Student: Which surface of the target does this antibody Fv cover?

Tutor: The target is a CRM domain-containing protein from Tissierellia. The Fv covers a glutamate-rich helix, the hydrophobic side chains around it and the target's N-terminus. All structures and binding effects here are computed, not measured.

Student: Here is the target sequence: MITSKERAFLKSKLNTMKPSMRIGKDGIKEETLKAIDLYLNKNEIMKIQILNNSDVEVMELFGELEEKLGVEFLAKLGSNLSIYRKSEKNKLLHEFEK

And here is the starting Fv: VH: EVQLVQSGAEVKKPGASVKVSCKASGYTSPPATVHWVRQAPGQGLEWIGYIAAYIDYATYRRKFQGRVTMTADTSTSTVYMELSSLRSEDTAVYYCARKEVPEKEREYWGQGTLVTVSS VL: DVQVTQSPSSLSASVGDRVTITCRSSQSLLSIFLINRLSWYLHKPGKAPQLLIYEASNRASGVPDRFSGSGSGTDFTLTISSLQPEDFATYYCQQYKTTPLTFGQGTKVEIK

Folding the sequences together gives this model.
Amino acid sequence: MITSKERAFLKSKLNTMKPSMRIGKDGIKEETLKAIDLYLNKNEIMKIQILNNSDVEVMELFGELEEKLGVEFLAKLGSNLSIYRKSEKNKLLHEFEK
Amino acid sequence: EVQLVQSGAEVKKPGASVKVSCKASGYTSPPATVHWVRQAPGQGLEWIGYIAAYIDYATYRRKFQGRVTMTADTSTSTVYMELSSLRSEDTAVYYCARKEVPEKEREYWGQGTLVTVSS
Amino acid sequence: DVQVTQSPSSLSASVGDRVTITCRSSQSLLSIFLINRLSWYLHKPGKAPQLLIYEASNRASGVPDRFSGSGSGTDFTLTISSLQPEDFATYYCQQYKTTPLTFGQGTKVEIK
Repeated sequence: MITSKERAFLKSKLNTMKPSMRIGKDGIKEETLKAIDLYLNKNEIMKIQILNNSDVEVMELFGELEEKLGVEFLAKLGSNLSIYRKSEKNKLLHEFEK
Repeated sequence: EVQLVQSGAEVKKPGASVKVSCKASGYTSPPATVHWVRQAPGQGLEWIGYIAAYIDYATYRRKFQGRVTMTADTSTSTVYMELSSLRSEDTAVYYCARKEVPEKEREYWGQGTLVTVSS
Repeated sequence: DVQVTQSPSSLSASVGDRVTITCRSSQSLLSIFLINRLSWYLHKPGKAPQLLIYEASNRASGVPDRFSGSGSGTDFTLTISSLQPEDFATYYCQQYKTTPLTFGQGTKVEIK
């Protein structure tokens, strides 16, 4: 589980990111879940936008992804959820590993 | 295995504040939410809010916004709920409930704390 | 806010009776992954609430199999197949799909 300092560091990398995924009224399908998994394996951080036509809450989405994929929370900003999952391929927190 | 122990009963005057503690003992998983639920005399259960200390997040039911603050001391495994500007309608038994991630089939509840608000 | 409404508000029954309590939600409680985010609780005076059912139909740890939950979306049922003396309590449904989390008004079950 990432520390508050590590979360702040990862959040600083989110400032210029556009959402890599948008979720509407159709929710998340198995293909969508696989795409999130693959993206996190490659990038470790991800920003997801919940569209206005969805009745899904940001924190509801986080809870579902935490349960299914073991993601960690970074930020909630308006309709955007930002998440993290450690990957052996793309260690964004390498400077915290001494 | 996990036990939640709440602070003792309190009697308060209108306009005062109360801070109820909820301490977890036993082996605990850090990813968890702690919910606060109250029951006024003759009434049903009412959800107040939750705190997820592991992600620095708390949210409250709208009617309590501005009057409730939930905090955590992770070094002592204790969560606090502070309710200010007390009214007689706030007289209730206050419960904390801990839900650990990813545990679905168990919840842990404190014994309840009676808060009485009277003139 | 999502409202959940229970029926009946109270009932009297004898030991051995089959008891059903209904809960209706103002909005679907199906999660993104099509899991019903509805729980059932038992509450006795002087004691903390006890989780009976989660995800509409799964019994919590240690809950006897006479308790069962069913339903999906907006309409849910708690069934006690053979009422026991210790089942005298007030029962609540709770939606936990979205904040604020909301309880039904409760159903008081009295043993006749």

How do we refer to residues and compare mutants?

Tutor: Numbering is sequential along each chain, without an antibody scheme. Binder residues carry VH or VL, and all others belong to the target. Each mutant is compared with the parent, the best design so far.

Student: What does VH I55P, in CDR-H2, do?

Tutor: It ranks far worse. The isoleucine rests against F62 and F73, while the mutant cannot be placed reliably. Proline probably gives up that hydrophobic contact and may distort the loop.

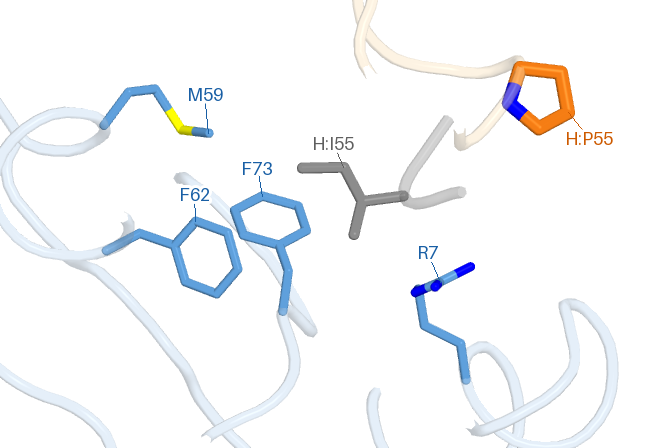
VH I55P laid onto the parent's pose, with the old side chain gray, the new one orange and target R7, M59, F62 and F73 blue. Here and below, any dashes link polar atoms that lie close in one sampled model; some don't hold up in repeat predictions, and the text doesn't count them.

Student: And VH Y54F, next door?

Tutor: It is predicted to be neutral, so the parent stays. Removing the hydroxyl costs a hydrogen bond to E66. The pose shifts, and the ring keeps M1 while meeting M59 and F62, which may compensate.

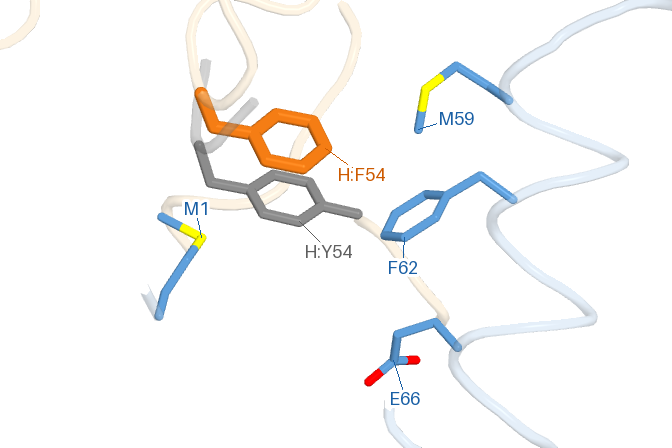
VH Y54F with target M1, M59, F62 and E66.

Student: What about VH A52K in CDR-H2 together with VL I32Q in CDR-L1?

Tutor: This mutant ranks better and becomes the parent. The alanine has no steady contact, whereas the lysine grazes M59 and E66. The glutamine gives up packing on G27, L61 and E64, but hydrogen-bonds to the I28 backbone and, through its own backbone, to E64. Salt bridges to D55, E64 and E67 disappear elsewhere. This pair alone cannot tell us which replacement helps.

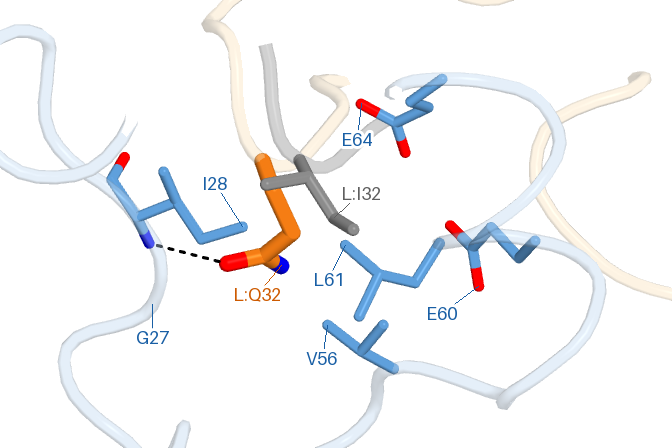
VL I32Q with target G27, I28, V56, E60, L61 and E64.

Student: How do VH D56N and VH Y57G fare together in CDR-H2?

Tutor: The modelled interface deteriorates sharply, leaving no dependable pose. In the parent, the aspartate forms a salt bridge with R7 and the tyrosine lies against M59. Losing either the charge or the ring could be responsible.

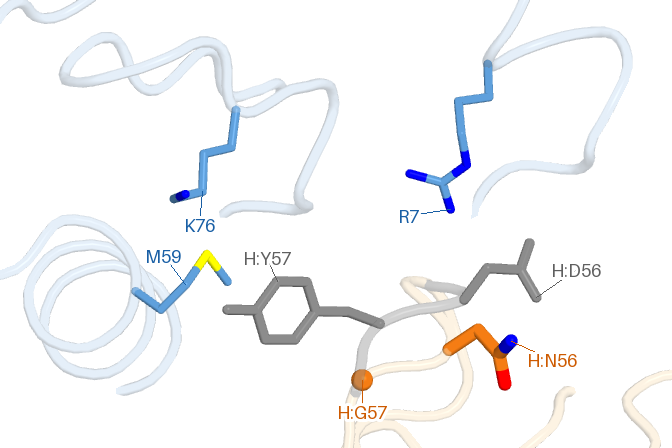
VH D56N and VH Y57G with target R7, M59 and K76.

Student: What happens with VL T99Y, in CDR-L3?

Tutor: It is predicted to impair binding. A hydrogen bond to E57 gives way to ring packing on E57 and E60, while VL S31 and VL Q32 lose their hydrogen bonds to E64. The added bulk may nudge CDR-L1 out of place.

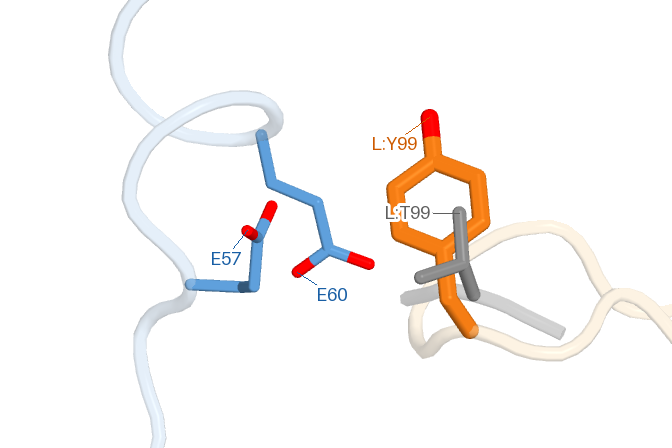
VL T99Y with target E57 and E60.

Student: And VH Y54F combined with VL T98K in CDR-L3?

Tutor: The ranking is about the same, and neither is kept. The phenylalanine retains M1 but loses E66. The lysine exchanges threonine's hydrogen bond to E57 for one to the D55 backbone, plus a salt bridge with E60. VH D56 also loses its bridge to R7, so gains and losses may cancel.

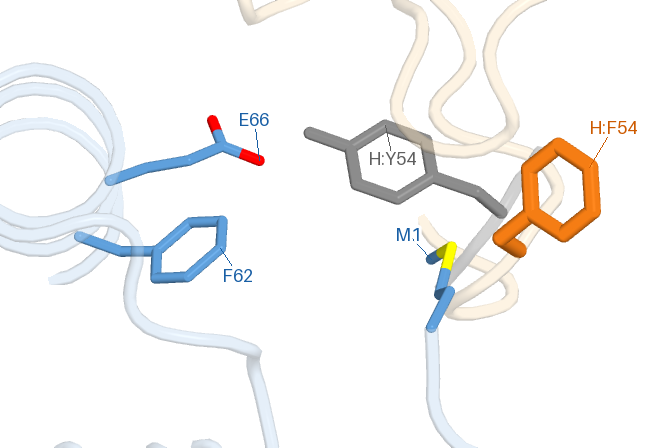
VH Y54F with target M1, F62 and E66.

Student: What of VH P31W in CDR-H1, with VH Y57V?

Tutor: The pair is predicted to be strongly deleterious. The proline normally touches M1 and the tyrosine M59, but the mutant has no trustworthy placement. Both methionine contacts are altered at once, so their effects cannot be separated.

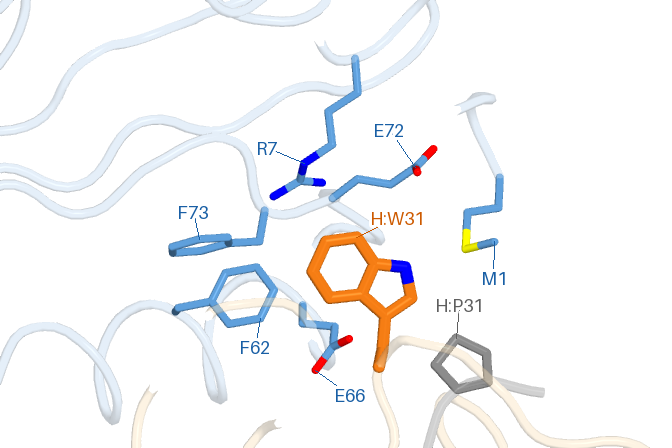
VH P31W with target M1, R7, F62, E66, E72 and F73.

Student: How does VH P31F do alone?

Tutor: It ranks far worse. Phenylalanine still contacts M1, and although VL Q32 loses its backbone hydrogen bond to E64, the contacts hardly explain so large a drop. Proline's compactness or rigidity may matter.

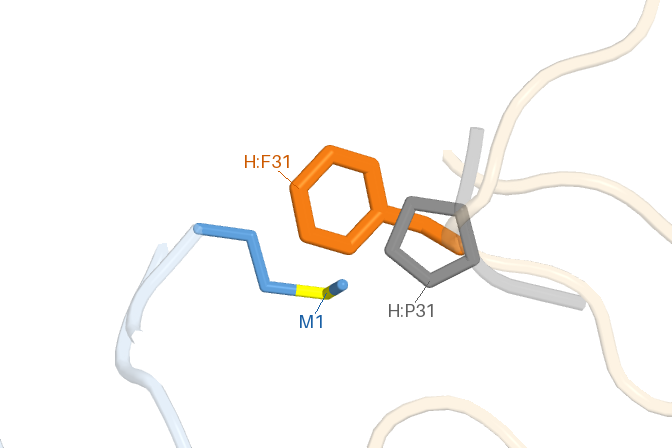
VH P31F with target M1.

Student: And VL T99A?

Tutor: This is predicted to be neutral, and the parent stands. Alanine loses the hydrogen bond to E57 and makes no steady contact. That bond seems dispensable, which suggests that tyrosine's problem at this position is its size.

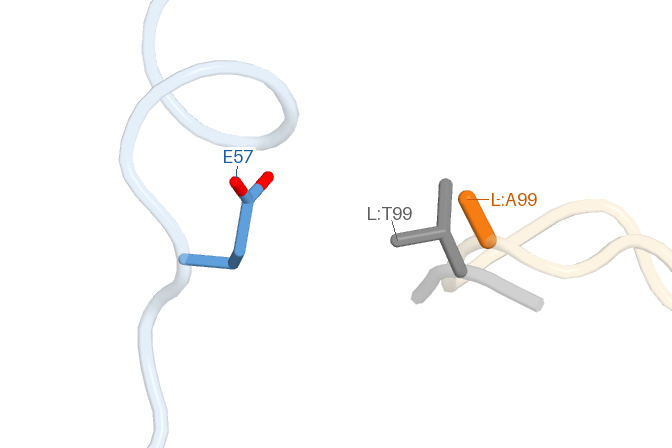
VL T99A with target E57.

Student: What about VH P31I with VH Y57D?

Tutor: The modelled interface deteriorates severely, and no convincing pose emerges. A branched side chain replaces the proline by M1, and a carboxylate replaces the ring on M59. Either could be at fault, though a short acid is a poor chemical match for methionine.

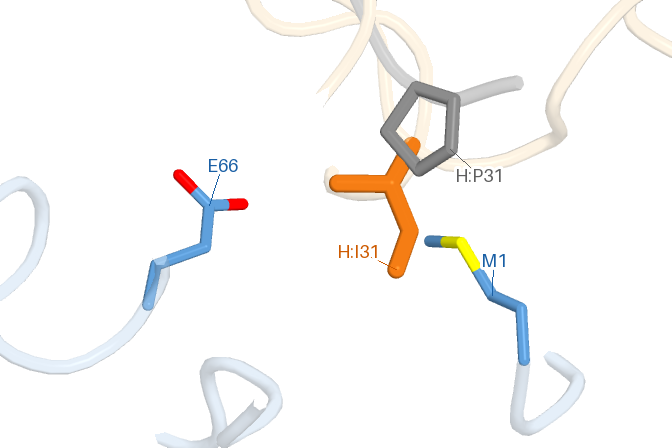
VH P31I with target M1 and E66.

Student: And VH I55F with VL S31K in CDR-L1?

Tutor: Together they are predicted to impair binding greatly. In the parent, the isoleucine meets F73 and the serine hydrogen-bonds to E64, while the mutant's placement is uncertain. Both new side chains are larger, so crowding at either site is plausible.

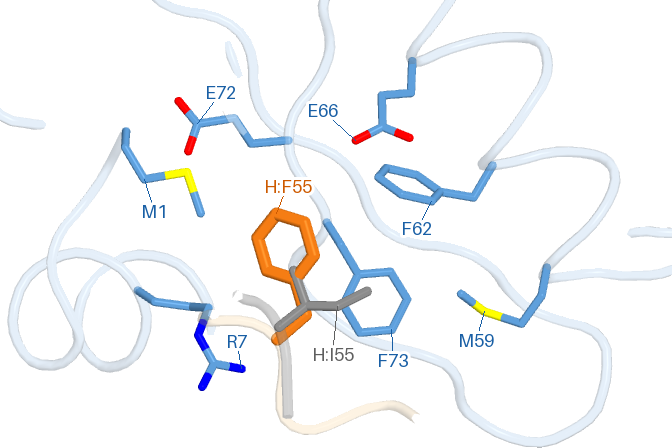
VH I55F with target M1, R7, M59, F62, E66, E72 and F73.

Student: How does VH Y54R fare alongside VH V101L in CDR-H3?

Tutor: That mutant ranks worse. Leucine touches E66 as valine does, while arginine keeps M1 but loses tyrosine's packing and hydrogen bond with E66. The VH D56 bridge to R7 and the VL S31 bond to E64 also go. A positive charge near R7 may be unwelcome, but neither replacement is isolated.

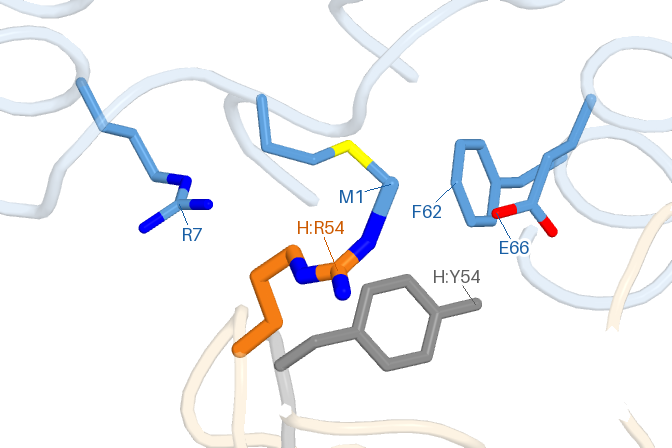
VH Y54R with target M1, R7, F62 and E66.

Student: What does VL K97R do in CDR-L3?

Tutor: It ranks about level with the parent and is not adopted. Either side chain only brushes E60, which may explain the indifference, although VL R37 regains a salt bridge with E64.

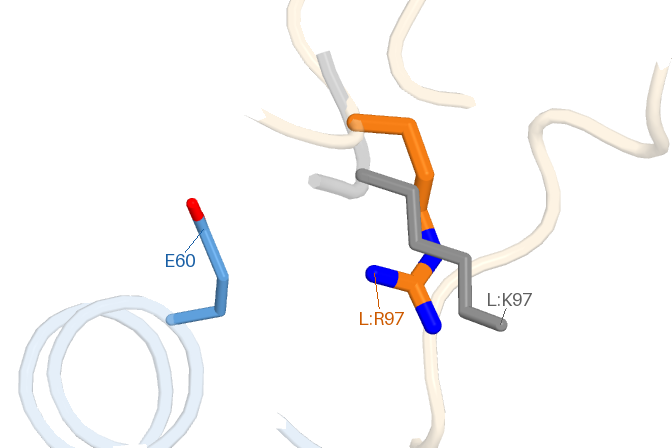
VL K97R with target E60.

Student: And VH Y57R by itself?

Tutor: It is predicted to be highly deleterious, with no reliable pose. A flexible, charged side chain probably cannot replace the broad face that tyrosine offers M59.

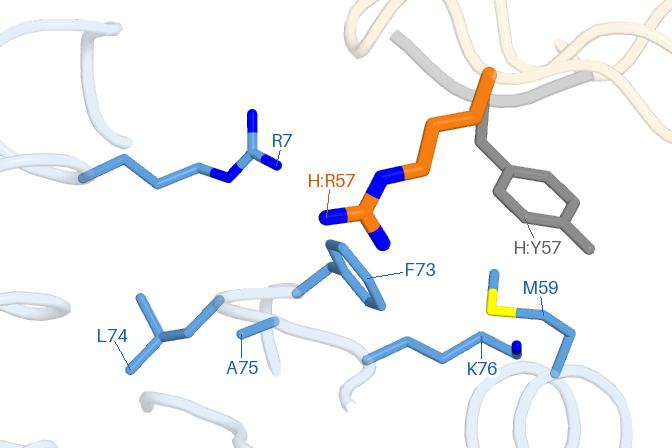
VH Y57R laid onto the parent's pose, with target R7, M59, F73, L74, A75 and K76.

Student: What about VH Y57L?

Tutor: It also ranks far worse, even though leucine still reaches M59. The contacts alone do not explain this. Aromatic rings often pair well with methionine sulfur, and a need for tyrosine's ring would fit every mutant at this position.

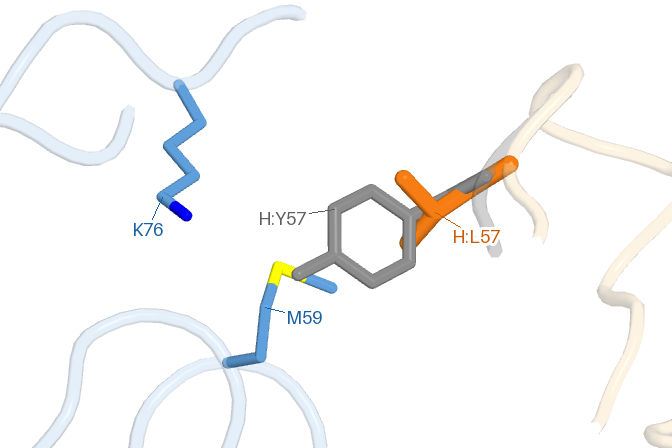
VH Y57L with target M59 and K76.

Student: What happens with VL Q32I, which restores the starting residue?

Tutor: The modelled interface improves, making this the parent. Glutamine's hydrogen bonds give way to packing on V56, L61 and E64, a patch that appears to prefer a nonpolar partner. VL R37 regains its bridge to E64, while VH D56 loses its own to R7. Only VH A52K now differs from the start, so the earlier gain traces to that lysine, perhaps through attraction to the acidic helix.

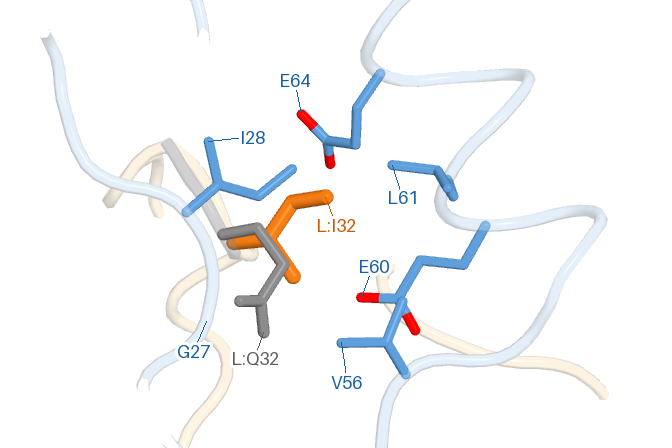
VL Q32I with target G27, I28, V56, E60, L61 and E64.

Student: And VH P102F, in CDR-H3?

Tutor: It is predicted to improve binding and is carried forward. Proline has no lasting contact, whereas phenylalanine settles on G70, just past the helix. Glycine's lack of a side chain probably leaves room for the ring. VH P31 also gains contact with E66, and VH K104 recovers its salt bridge with E67.

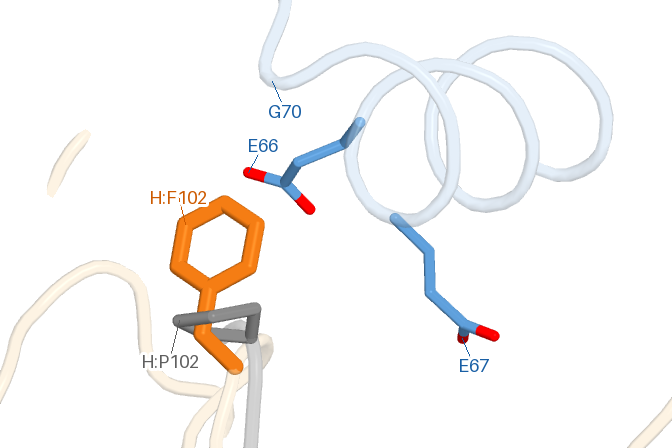
VH P102F with target E66, E67 and G70.

Student: What does VL R37P do in CDR-L1?

Tutor: It ranks worse. Arginine forms salt bridges with E64 and E67, and proline reaches neither. VL S31 also loses E64 and VL I32 loses L61, hinting at a disturbed loop. New contacts with I28 and E57 apparently do not compensate.

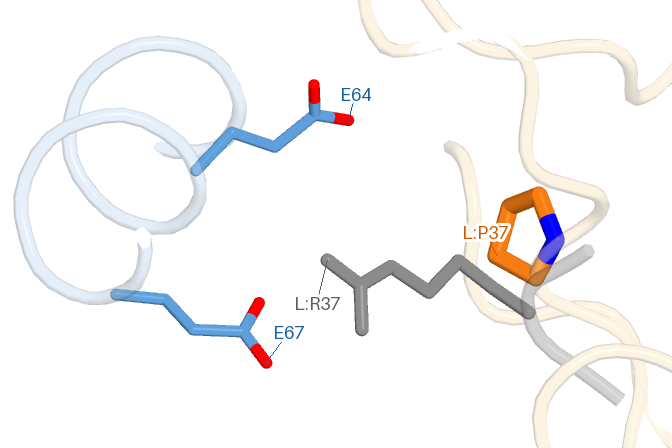
VL R37P with target E64 and E67.

Student: Which design is best overall?

Tutor: The one carrying VH A52K and VH P102F, which ranks far better than the start and has a confidently predicted interface. Its sequence is: VH: EVQLVQSGAEVKKPGASVKVSCKASGYTSPPATVHWVRQAPGQGLEWIGYIKAYIDYATYRRKFQGRVTMTADTSTSTVYMELSSLRSEDTAVYYCARKEVFEKEREYWGQGTLVTVSS VL: DVQVTQSPSSLSASVGDRVTITCRSSQSLLSIFLINRLSWYLHKPGKAPQLLIYEASNRASGVPDRFSGSGSGTDFTLTISSLQPEDFATYYCQQYKTTPLTFGQGTKVEIK

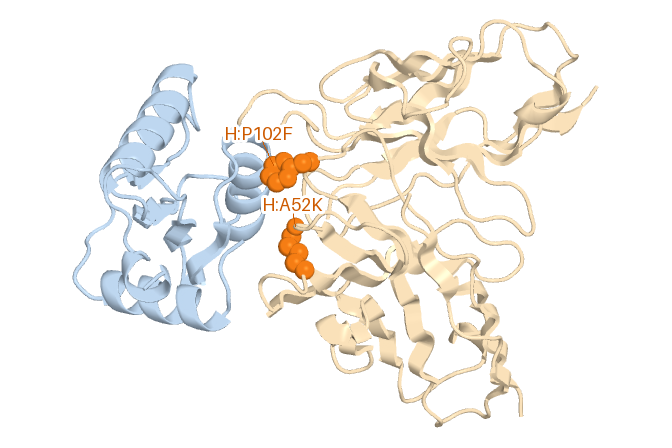
The final complex, with the target pale blue, the binder pale orange and the changed side chains VH K52 and VH F102 as orange spheres.

Student: So what does this target want from a binder?

Tutor: The predictions favor hydrophobic contacts around the acidic helix. These come from proline at VH 31 on M1, isoleucine at VH 55 on F73, tyrosine at VH 57 on M59 and phenylalanine at VH 102 on G70. VH 54 accepts tyrosine or phenylalanine, and VL 32 prefers isoleucine to glutamine. VL F33 also lies against I28, L33 and the helix, though no mutant tests it.

They also favor positive charge near the glutamates, with arginine at VL 37 and lysine at VH 52. VH K104 adds an untested bridge to E67. CDR-L3 is more forgiving, tolerating arginine at VL 97 and alanine at VL 99.

The replacements to avoid are those that remove the ring at VH 57, put a bulky side chain at VH 31 or VL 99, or introduce proline at VH 55 or VL 37.